The target is a DNA polymerase III subunit alpha C-terminal domain-containing protein from unclassified Candidatus Omnitrophota.

Target sequence: MDEVQSRFTRAISIDLQTAGLEIDTLKQIQQILVNHRGKTPVYINFRDHQGKAAVINSGDRFRVVASDTLMLELEKIAGENSVKIT

Starting antibody Fv, numbered sequentially along each chain: VH: EVKLQESGGGLVQPGGSMKLSCVASGFSFSTARMSWVRQSPEKGLEWVAEIIVLLEFPATHYAESVKGKFIISRDDSKSRLYLQMNSLRAEDTGIYYCVLHHLLKPRDYYWGQGTSVTVSS VL: DIQLTQSPAFMAASPGEKVTITCSVSSSIENLALHWYQQKSETSPKPWIYGTSQLFSGVPVRFSGSGSGTSYSLTISSMEAEDAATYYCQQSGENTTTFGGGTKLEIK

The predicted pose of the binder on its target:
């Protein structure tokens, strides 16, 4: 892992699975991202109930400040260890 | 309560184009995986293309055999899924099914009855 | 790409017989990613079993699914005439989706 290169190409990844996930949970995640607006892109690694994966770019509207507060808020909703800086 | 209806199939010459449509009533596209799957006697069931929508942002995927030839799209206001098929060949012949599943409700998983596509001179 | 091989391609069973259909997967996958469909003549495939062992609504309890890694099966504990159909396995673990070639099951 190259520390110098990671300072210029940061992203946040949120790992979601559909088991037990409700639409209101997705709306809460969107609101958390809106409340933490910044420059860091957010990707959603989605896995459906059949285990099928997808990577969804949340787009420019949902770029964030990658803070410890954001990470904690997201993990409370999406699950422990679900949020990673890449 | 969920109803799917494919249309747009038929006979087409090799090299031709065709656009399939699937209208869905009683199904929300906002948190869905929307797919086309085809079936032929020679190749059996083949996944062709999909759109995954998680609220506002889609992701699309294609089978390698149709990349650059087929374009999946949707019109949420009309509850329609489309498959634009270009540069058609005999191997694209088959029954094309519209397949919809809700990403948050695992039992909301529906197949249409299919529309027949024949690529022949 | 992950290849699925179903065995047998064709079989017949008498009413009351136990039926087992297998699906071999070329690379190990998670149980969550293996699914089964039932298709009767002139109809579309119906979702039957998901995540190796979970039955869809309306599927009789005589059906079950099991397996792990590279080897999965669908079992009918006691064959009934209405179970005559073609059964397909499907994997969904990668960004691709592939189906097995099908097992045609007939009633004797």
């Amino acid at each position: 892992m190259d520390e110098v290169q990671s300072r210029f190409t940061r992203a946040i990844s949120i790992d979601l699975q559909t088991a037990g996930l409700e639409i209101d949970t997705l709306k809460q995640i969107q609101q958390i991202l809106v409340n933490h607006r910044g420059k860091t892109p957010v990707y959603i690694n989605f896995r459906d109930h059949q285990g099928k994966a997808a990577v969804i770019n949340s787009g420019d509207r949902f770029r964030v400040v990658a803070s410890d507060t954001l990470m904690l808020e997201l993990e409370k909703i999406a699950g422990e260890n679900s949020v990673k800086i890449t | 309560e969920v109803k799917l209806q494919e249309s747009g199939g038929g006979l087409v010459q090799p090299g031709g184009s065709m656009k399939l449509s699937c209208v869905a009533s009683g199904f929300s596209f906002s948190t869905a995986r929307m797919s086309w799957v085809r079936q032929s006697p020679e190749k059996g069931l083949e996944w062709v293309a999909e759109i995954i929508v998680l609220l506002e942002f889609p992701a699309t995927h294609y089978a390698e055999s149709v990349k650059g030839k087929f374009i999946i799209s949707r019109d949420d206001s009309k509850s329609r899924l489309y498959l634009q098929m270009n540069s058609l060949r005999a191997e694209d012949t088959g029954i094309y099914y519209c397949v919809l599943h809700h990403l948050l409700k695992p039992r909301d998983y529906y197949w249409g009855q299919g529309t027949s596509v024949t690529v022949s001179s | 790409d992950i290849q699925l091989t179903q065995s047998p391609a064709f079989m017949a069973a008498s009413p009351g017989e136990k039926v087992t259909i297998t699906c071999s997967v070329s690379s190990s996958i998670e149980n969550l990613a293996l699914h089964w469909y039932q298709q009767k003549s002139e109809t579309s495939p119906k979702p039957w079993i998901y995540g190796t062992s979970q039955l869809f609504s309306g599927v009789p309890v005589r059906f079950s699914g099991s397996g792990s890694g590279t080897s999965y099966s669908l079992t009918i504990s006691s064959m009934e005439a209405e179970d005559a159909a073609t059964y397909y396995c499907q994997q969904s673990g990668e960004n691709t989706t592939t189906f097995g070639g099908g097992t045609k099951l007939e009633i004797k």

All structures and mutation effects here come from comparing computed models, and none was measured.

## Variant 1: light G93→R

Light G93→R, in CDR-L3, left predicted affinity about the same. The glycine only grazed target G51, and the arginine found no lasting partner. A hydrogen bond appeared between the heavy E56 backbone and target Q30, but the starting design remained the baseline.

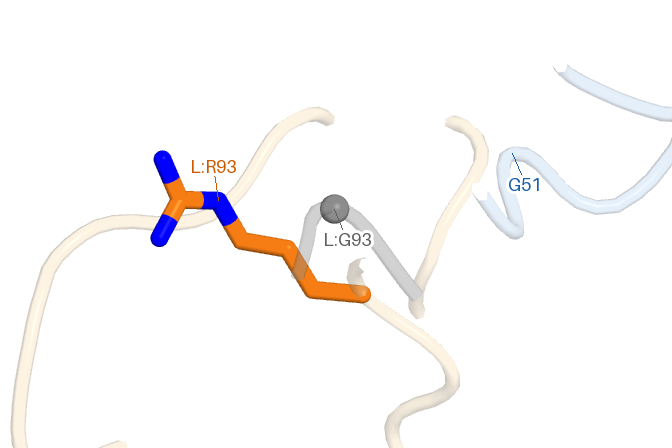
Light G93→R near target G51, with the old side chain in gray, the new one in orange and the target in blue. Here and below, any dashes link polar atoms that lie close in one sampled model; the text follows the consensus of the predictions, so the two can differ.

## Variant 2: heavy F57→N

In CDR-H2, heavy F57→N was predicted to be tolerated, without benefit, and was not kept. The phenylalanine had rested against target S58 and F62, whereas the smaller, polar asparagine retained only S58. Light S92 also lost its backbone hydrogen bond with target K52. Neither loss seemed costly in this baseline.

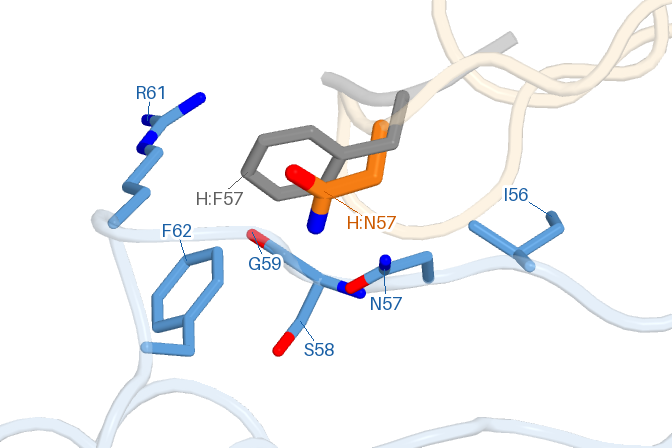
Heavy F57→N beside target S58, R61 and F62.

## Variant 3: heavy T31→V

Predicted affinity was higher with heavy T31→V in CDR-H1, and this variant became the baseline. Both side chains touched target I23, a helix residue. Valine has a methyl where threonine has a hydroxyl, which probably suited that hydrophobic neighbour. The bond from the heavy E56 backbone to target Q30 also appeared, though it had brought no gain in variant 1.

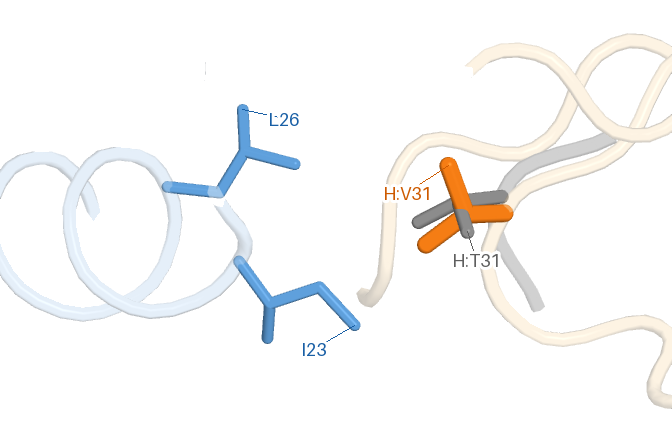
Heavy T31→V next to target I23 and L26.

## Variant 4: heavy Y109→F

Heavy Y109→F, in CDR-H3, was expected neither to help nor to hurt. The tyrosine had just brushed target Q50, and without its hydroxyl the ring settled against that residue. The closer contact apparently added little, so the baseline kept tyrosine.

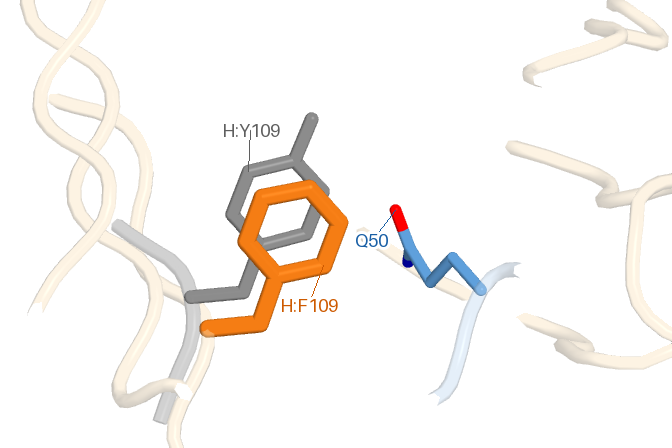
Heavy Y109→F alongside target Q50.

## Variant 5: heavy E56→D and F57→Y, light S92→D and E94→R

Combining heavy E56→D and F57→Y in CDR-H2 with light S92→D and E94→R in CDR-L3 was predicted to be severely damaging, and the set was discarded. The variant could not be placed reliably on the target, so only the old contacts offer clues.

In the baseline, heavy E56 formed a salt bridge with target R61 and touched Q30 and F62. Heavy F57 by now lay among target Q30, L33, I44, S58 and F62. Light S92 hydrogen-bonded to the target backbone at Q50 and K52, while light E94 had no stable contact. A shortened acid, a hydroxyl in a largely hydrophobic site or a new charge beside the backbone could each have interfered, but none was tested alone.

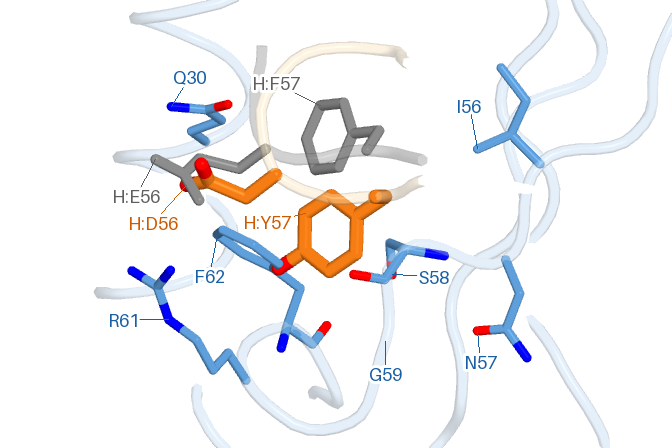
Heavy F57→Y and E56→D laid onto the earlier design's pose, near target Q30, S58, R61 and F62.

## Variant 6: heavy P58→G

Heavy P58→G, in CDR-H2, gave much higher predicted affinity and was carried into the baseline. Proline and glycine both only skimmed target I56 and N57, so direct contacts do not explain the gain. Proline restricts the backbone, and glycine may have let the loop seat its neighbouring side chains more comfortably. Elsewhere, light E30 gained a salt bridge with target R47.

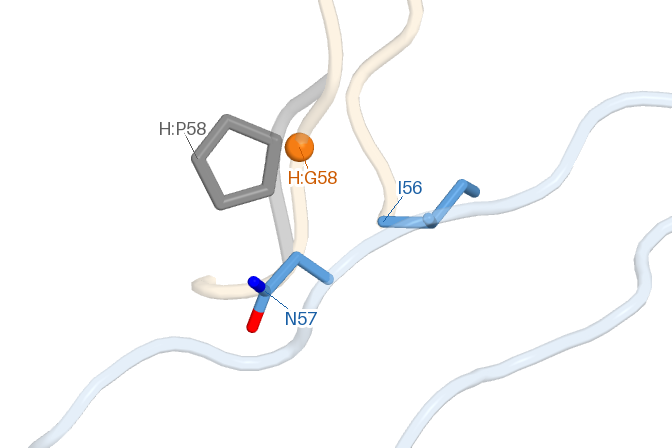
Heavy P58→G beside target I56 and N57.

## Variant 7: heavy E56→S, G58→M and L104→W, light T97→H

Predicted affinity was far lower when heavy E56→S, G58→M and L104→W were combined with light T97→H, and the baseline stood. Serine at heavy 56 kept the backbone bond to target Q30 but lost the salt bridge to R61. Methionine replaced the favourable glycine without adding contact, and the CDR-H3 tryptophan met target T18 and L21 just as leucine had. The light-chain histidine lost threonine's hydrogen bond to target K52.

Heavy F57 and H101 also lost touch with target I29 and Q50, respectively, although heavy L103 gained a backbone bond with target H49. Removing the glycine is a plausible cause, but the effects cannot be separated.

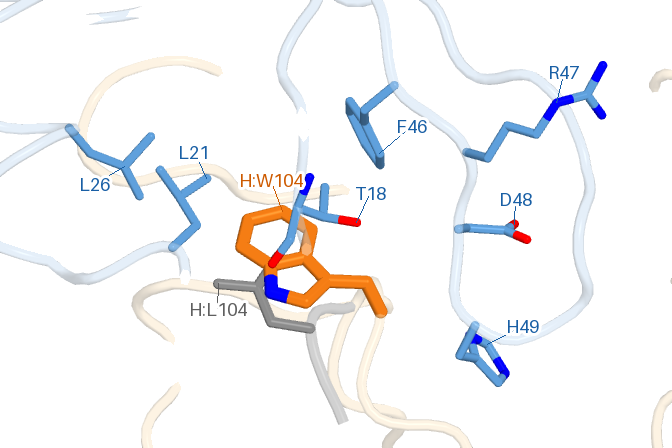
Heavy L104→W near target T18, L21 and F46, with the old binder laid onto the new pose.

## Variant 8: heavy R33→G, L55→Q and F57→Y, light T97→V

Together, heavy R33→G, L55→Q and F57→Y and light T97→V were expected to hurt greatly, and none was kept. No dependable model of the complex emerged. In the baseline, heavy R33 in CDR-H1 paired with target D48, and light T97 bonded to target K52. Heavy L55 lay along the target helix at I23, L26, K27 and Q30, with heavy F57 continuing to I29 and L33.

Making both hydrophobic residues more polar may have undermined that packing. Heavy F57→Y was also in variant 5, which makes it a suspect without isolating it.

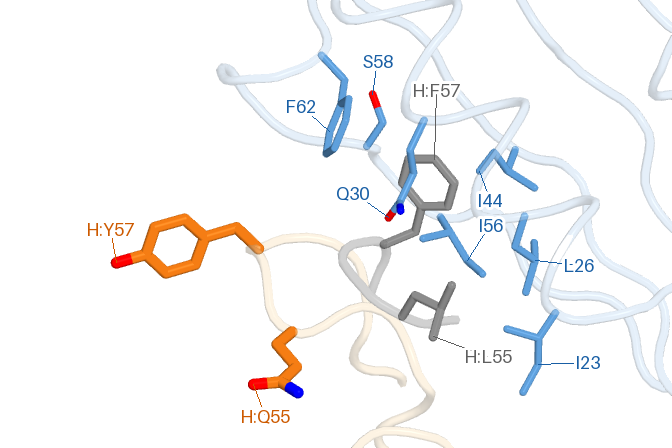
Heavy F57→Y and L55→Q laid onto the earlier design's pose, near target I23, L26, Q30 and F62.

## Variant 9: light L32→K

Light L32→K, in CDR-L1, was predicted to be tolerated but offered no gain over the baseline. Leucine had touched target Q50 and G51. Lysine kept only G51 and brought a positive charge near target R47, whose salt bridge with light E30 disappeared. The neutral result suggests that this bridge was not the main source of the gain in variant 6.

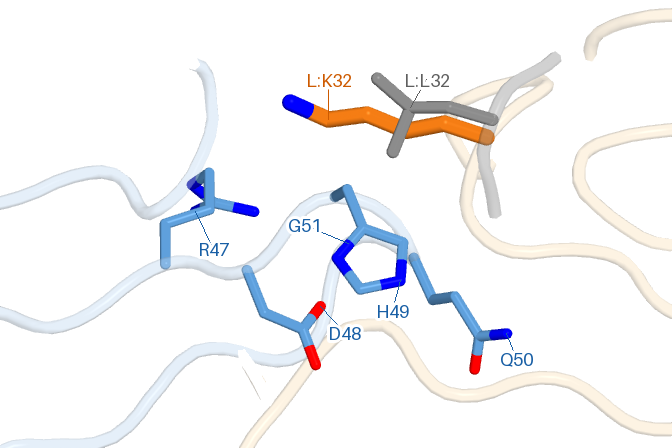
Light L32→K near target R47, Q50 and G51.

## Variant 10: heavy F57→L

Heavy F57→L lowered predicted affinity, so phenylalanine stayed. Leucine retained target I44, S58 and F62 but no longer reached I29, Q30 and L33 on the helix. The light E30 salt bridge went too, and new contacts from heavy L103 to target D48 and heavy Y109 to target Q50 did not compensate.

Why had asparagine been tolerated here? In the starting design the ring had not yet engaged the helix, so there was probably less to lose. A position's value can depend on the baseline.

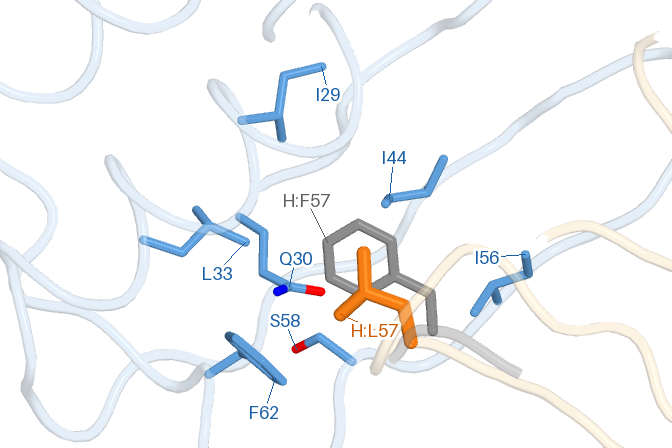
Heavy F57→L among target I29, Q30, L33, I44 and F62.

## Variant 11: light L32→I

With light L32→I, predicted affinity was essentially unchanged, and the baseline held. Isoleucine preserved leucine's contacts with target Q50 and G51 and added H49. Touching more of this polar turn apparently offered a hydrophobic side chain little reward.

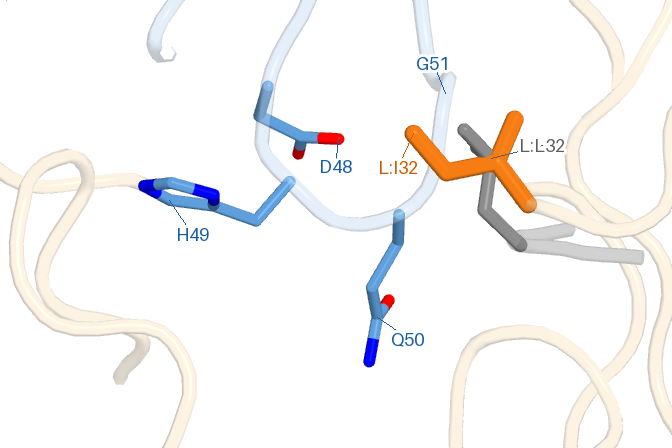
Light L32→I beside target H49, Q50 and G51.

## Variant 12: light L32→E

Light L32→E was predicted to be neutral and was not adopted. Glutamate touched target G51 but gave up Q50, and light E30 again lost its bridge to target R47. With positive, negative and hydrophobic side chains faring alike, this position seemed to have little chemical preference.

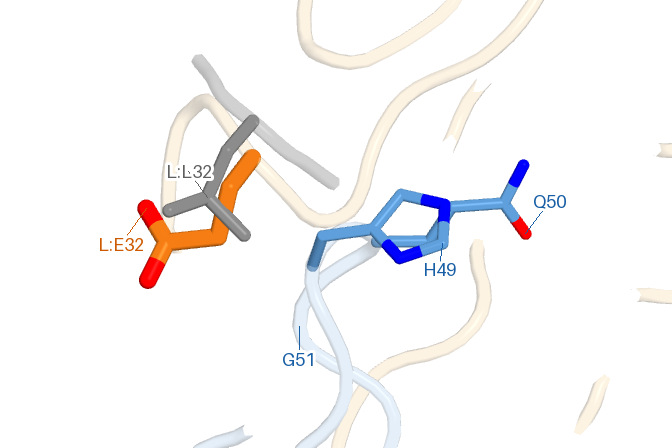
Light L32→E next to target H49, Q50 and G51.

## Variant 13: light T97→G

Light T97→G, in CDR-L3, made no real difference to predicted affinity, and threonine stayed. Glycine lost the hydrogen bond to target K52 and made no lasting contact of its own. That bond appeared dispensable, perhaps because heavy E50 also partnered the lysine.

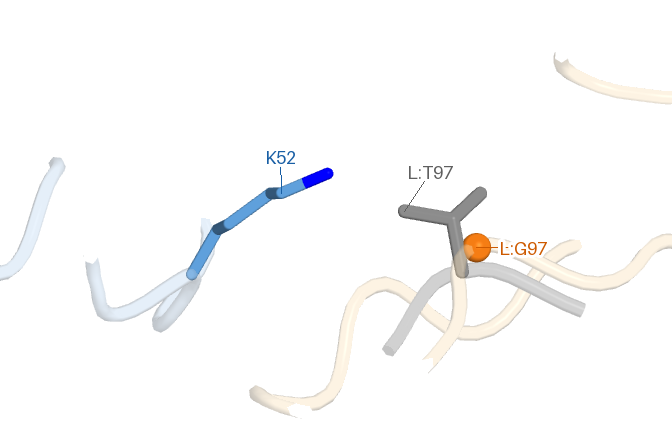
Light T97→G near target K52.

## Variant 14: light N95→L

The CDR-L3 mutation light N95→L was expected to have little effect and was left out. Asparagine had grazed target A53, while leucine brushed K52, A53 and A54, probably too lightly to bury much hydrophobic surface. Once more, the light E30 salt bridge vanished without evident cost.

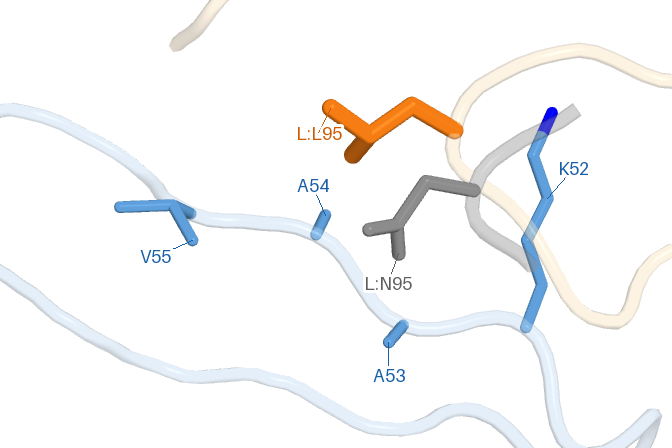
Light N95→L along target K52, A53 and A54, with the old binder laid onto the new pose.

## Variant 15: heavy H101→S

Heavy H101→S, in CDR-H3, was predicted to be damaging and was rejected. Histidine had leaned on target Q50, whereas the short serine made no stable target contact. The ring may have filled space at the interface or supported the loop's shape. The light E30 bridge was also lost, but earlier variants had tolerated that.

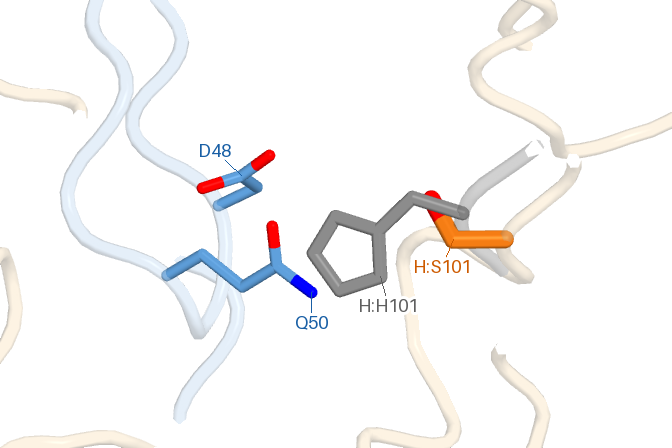
Heavy H101→S near target D48 and Q50.

## Variant 16: heavy R33→Y, H102→S and L103→I, light G93→Q

Heavy R33→Y, H102→S and L103→I, together with light G93→Q, were predicted to be advantageous, and all entered the baseline. Arginine had formed a salt bridge with target D48 but sat close to the similarly charged K52. Tyrosine hydrogen-bonded to D48 and lay against target F46 and K52, plausibly relieving that repulsion. In CDR-H3, isoleucine kept leucine's contact with target F46 and added T18.

Heavy 102 had no stable target contact before or after, and light 93 still only grazed target G51. Heavy H101 lost its contact with target Q50, hinting that its value lay beyond that contact, and light T97 lost its bond to target K52. No single mutation can be credited with the gain.

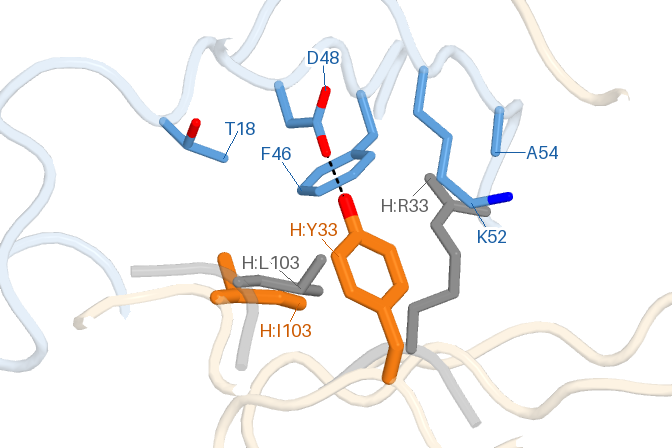
Heavy R33→Y and L103→I with target T18, F46, D48 and K52.

## The final design and what the target favours

Variant 16 was the best overall, with predicted affinity far above the start. It carried heavy T31→V, R33→Y, P58→G, H102→S and L103→I, plus light G93→Q.

Final sequence: VH: EVKLQESGGGLVQPGGSMKLSCVASGFSFSVAYMSWVRQSPEKGLEWVAEIIVLLEFGATHYAESVKGKFIISRDDSKSRLYLQMNSLRAEDTGIYYCVLHSILKPRDYYWGQGTSVTVSS VL: DIQLTQSPAFMAASPGEKVTITCSVSSSIENLALHWYQQKSETSPKPWIYGTSQLFSGVPVRFSGSGSGTSYSLTISSMEAEDAATYYCQQSQENTTTFGGGTKLEIK

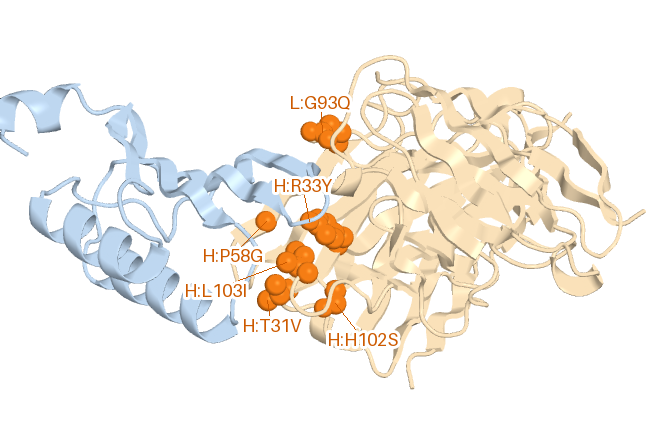
The final complex, with the target in pale blue, the binder in pale orange and side chains that differ from the start as orange spheres.

The predictions favoured hydrophobic heavy-chain residues along the target helix: V31, L54, L55 and L104 around target I23 and L26, and a phenylalanine at heavy 57 reaching from the helix to target I44 and F62. They strongly preferred glycine to proline at heavy 58. Heavy Y33 and I103 covered target F46, although their benefit was seen only within a group of mutations.

Polar contacts completed the modelled interface. Acidic heavy E50 and E56 paired with target K52 and R61, respectively, while light S92 and E94 bonded to the target backbone from Q50 to A53. Light 32, 93, 95 and 97 tolerated the single mutations tried, without gain.

The predictions argued against leucine at heavy 57 once the ring had engaged the helix, and against serine at heavy 101. They most strongly disfavoured the combinations that altered several residues within heavy 55 to 58 while also changing contacts in other loops.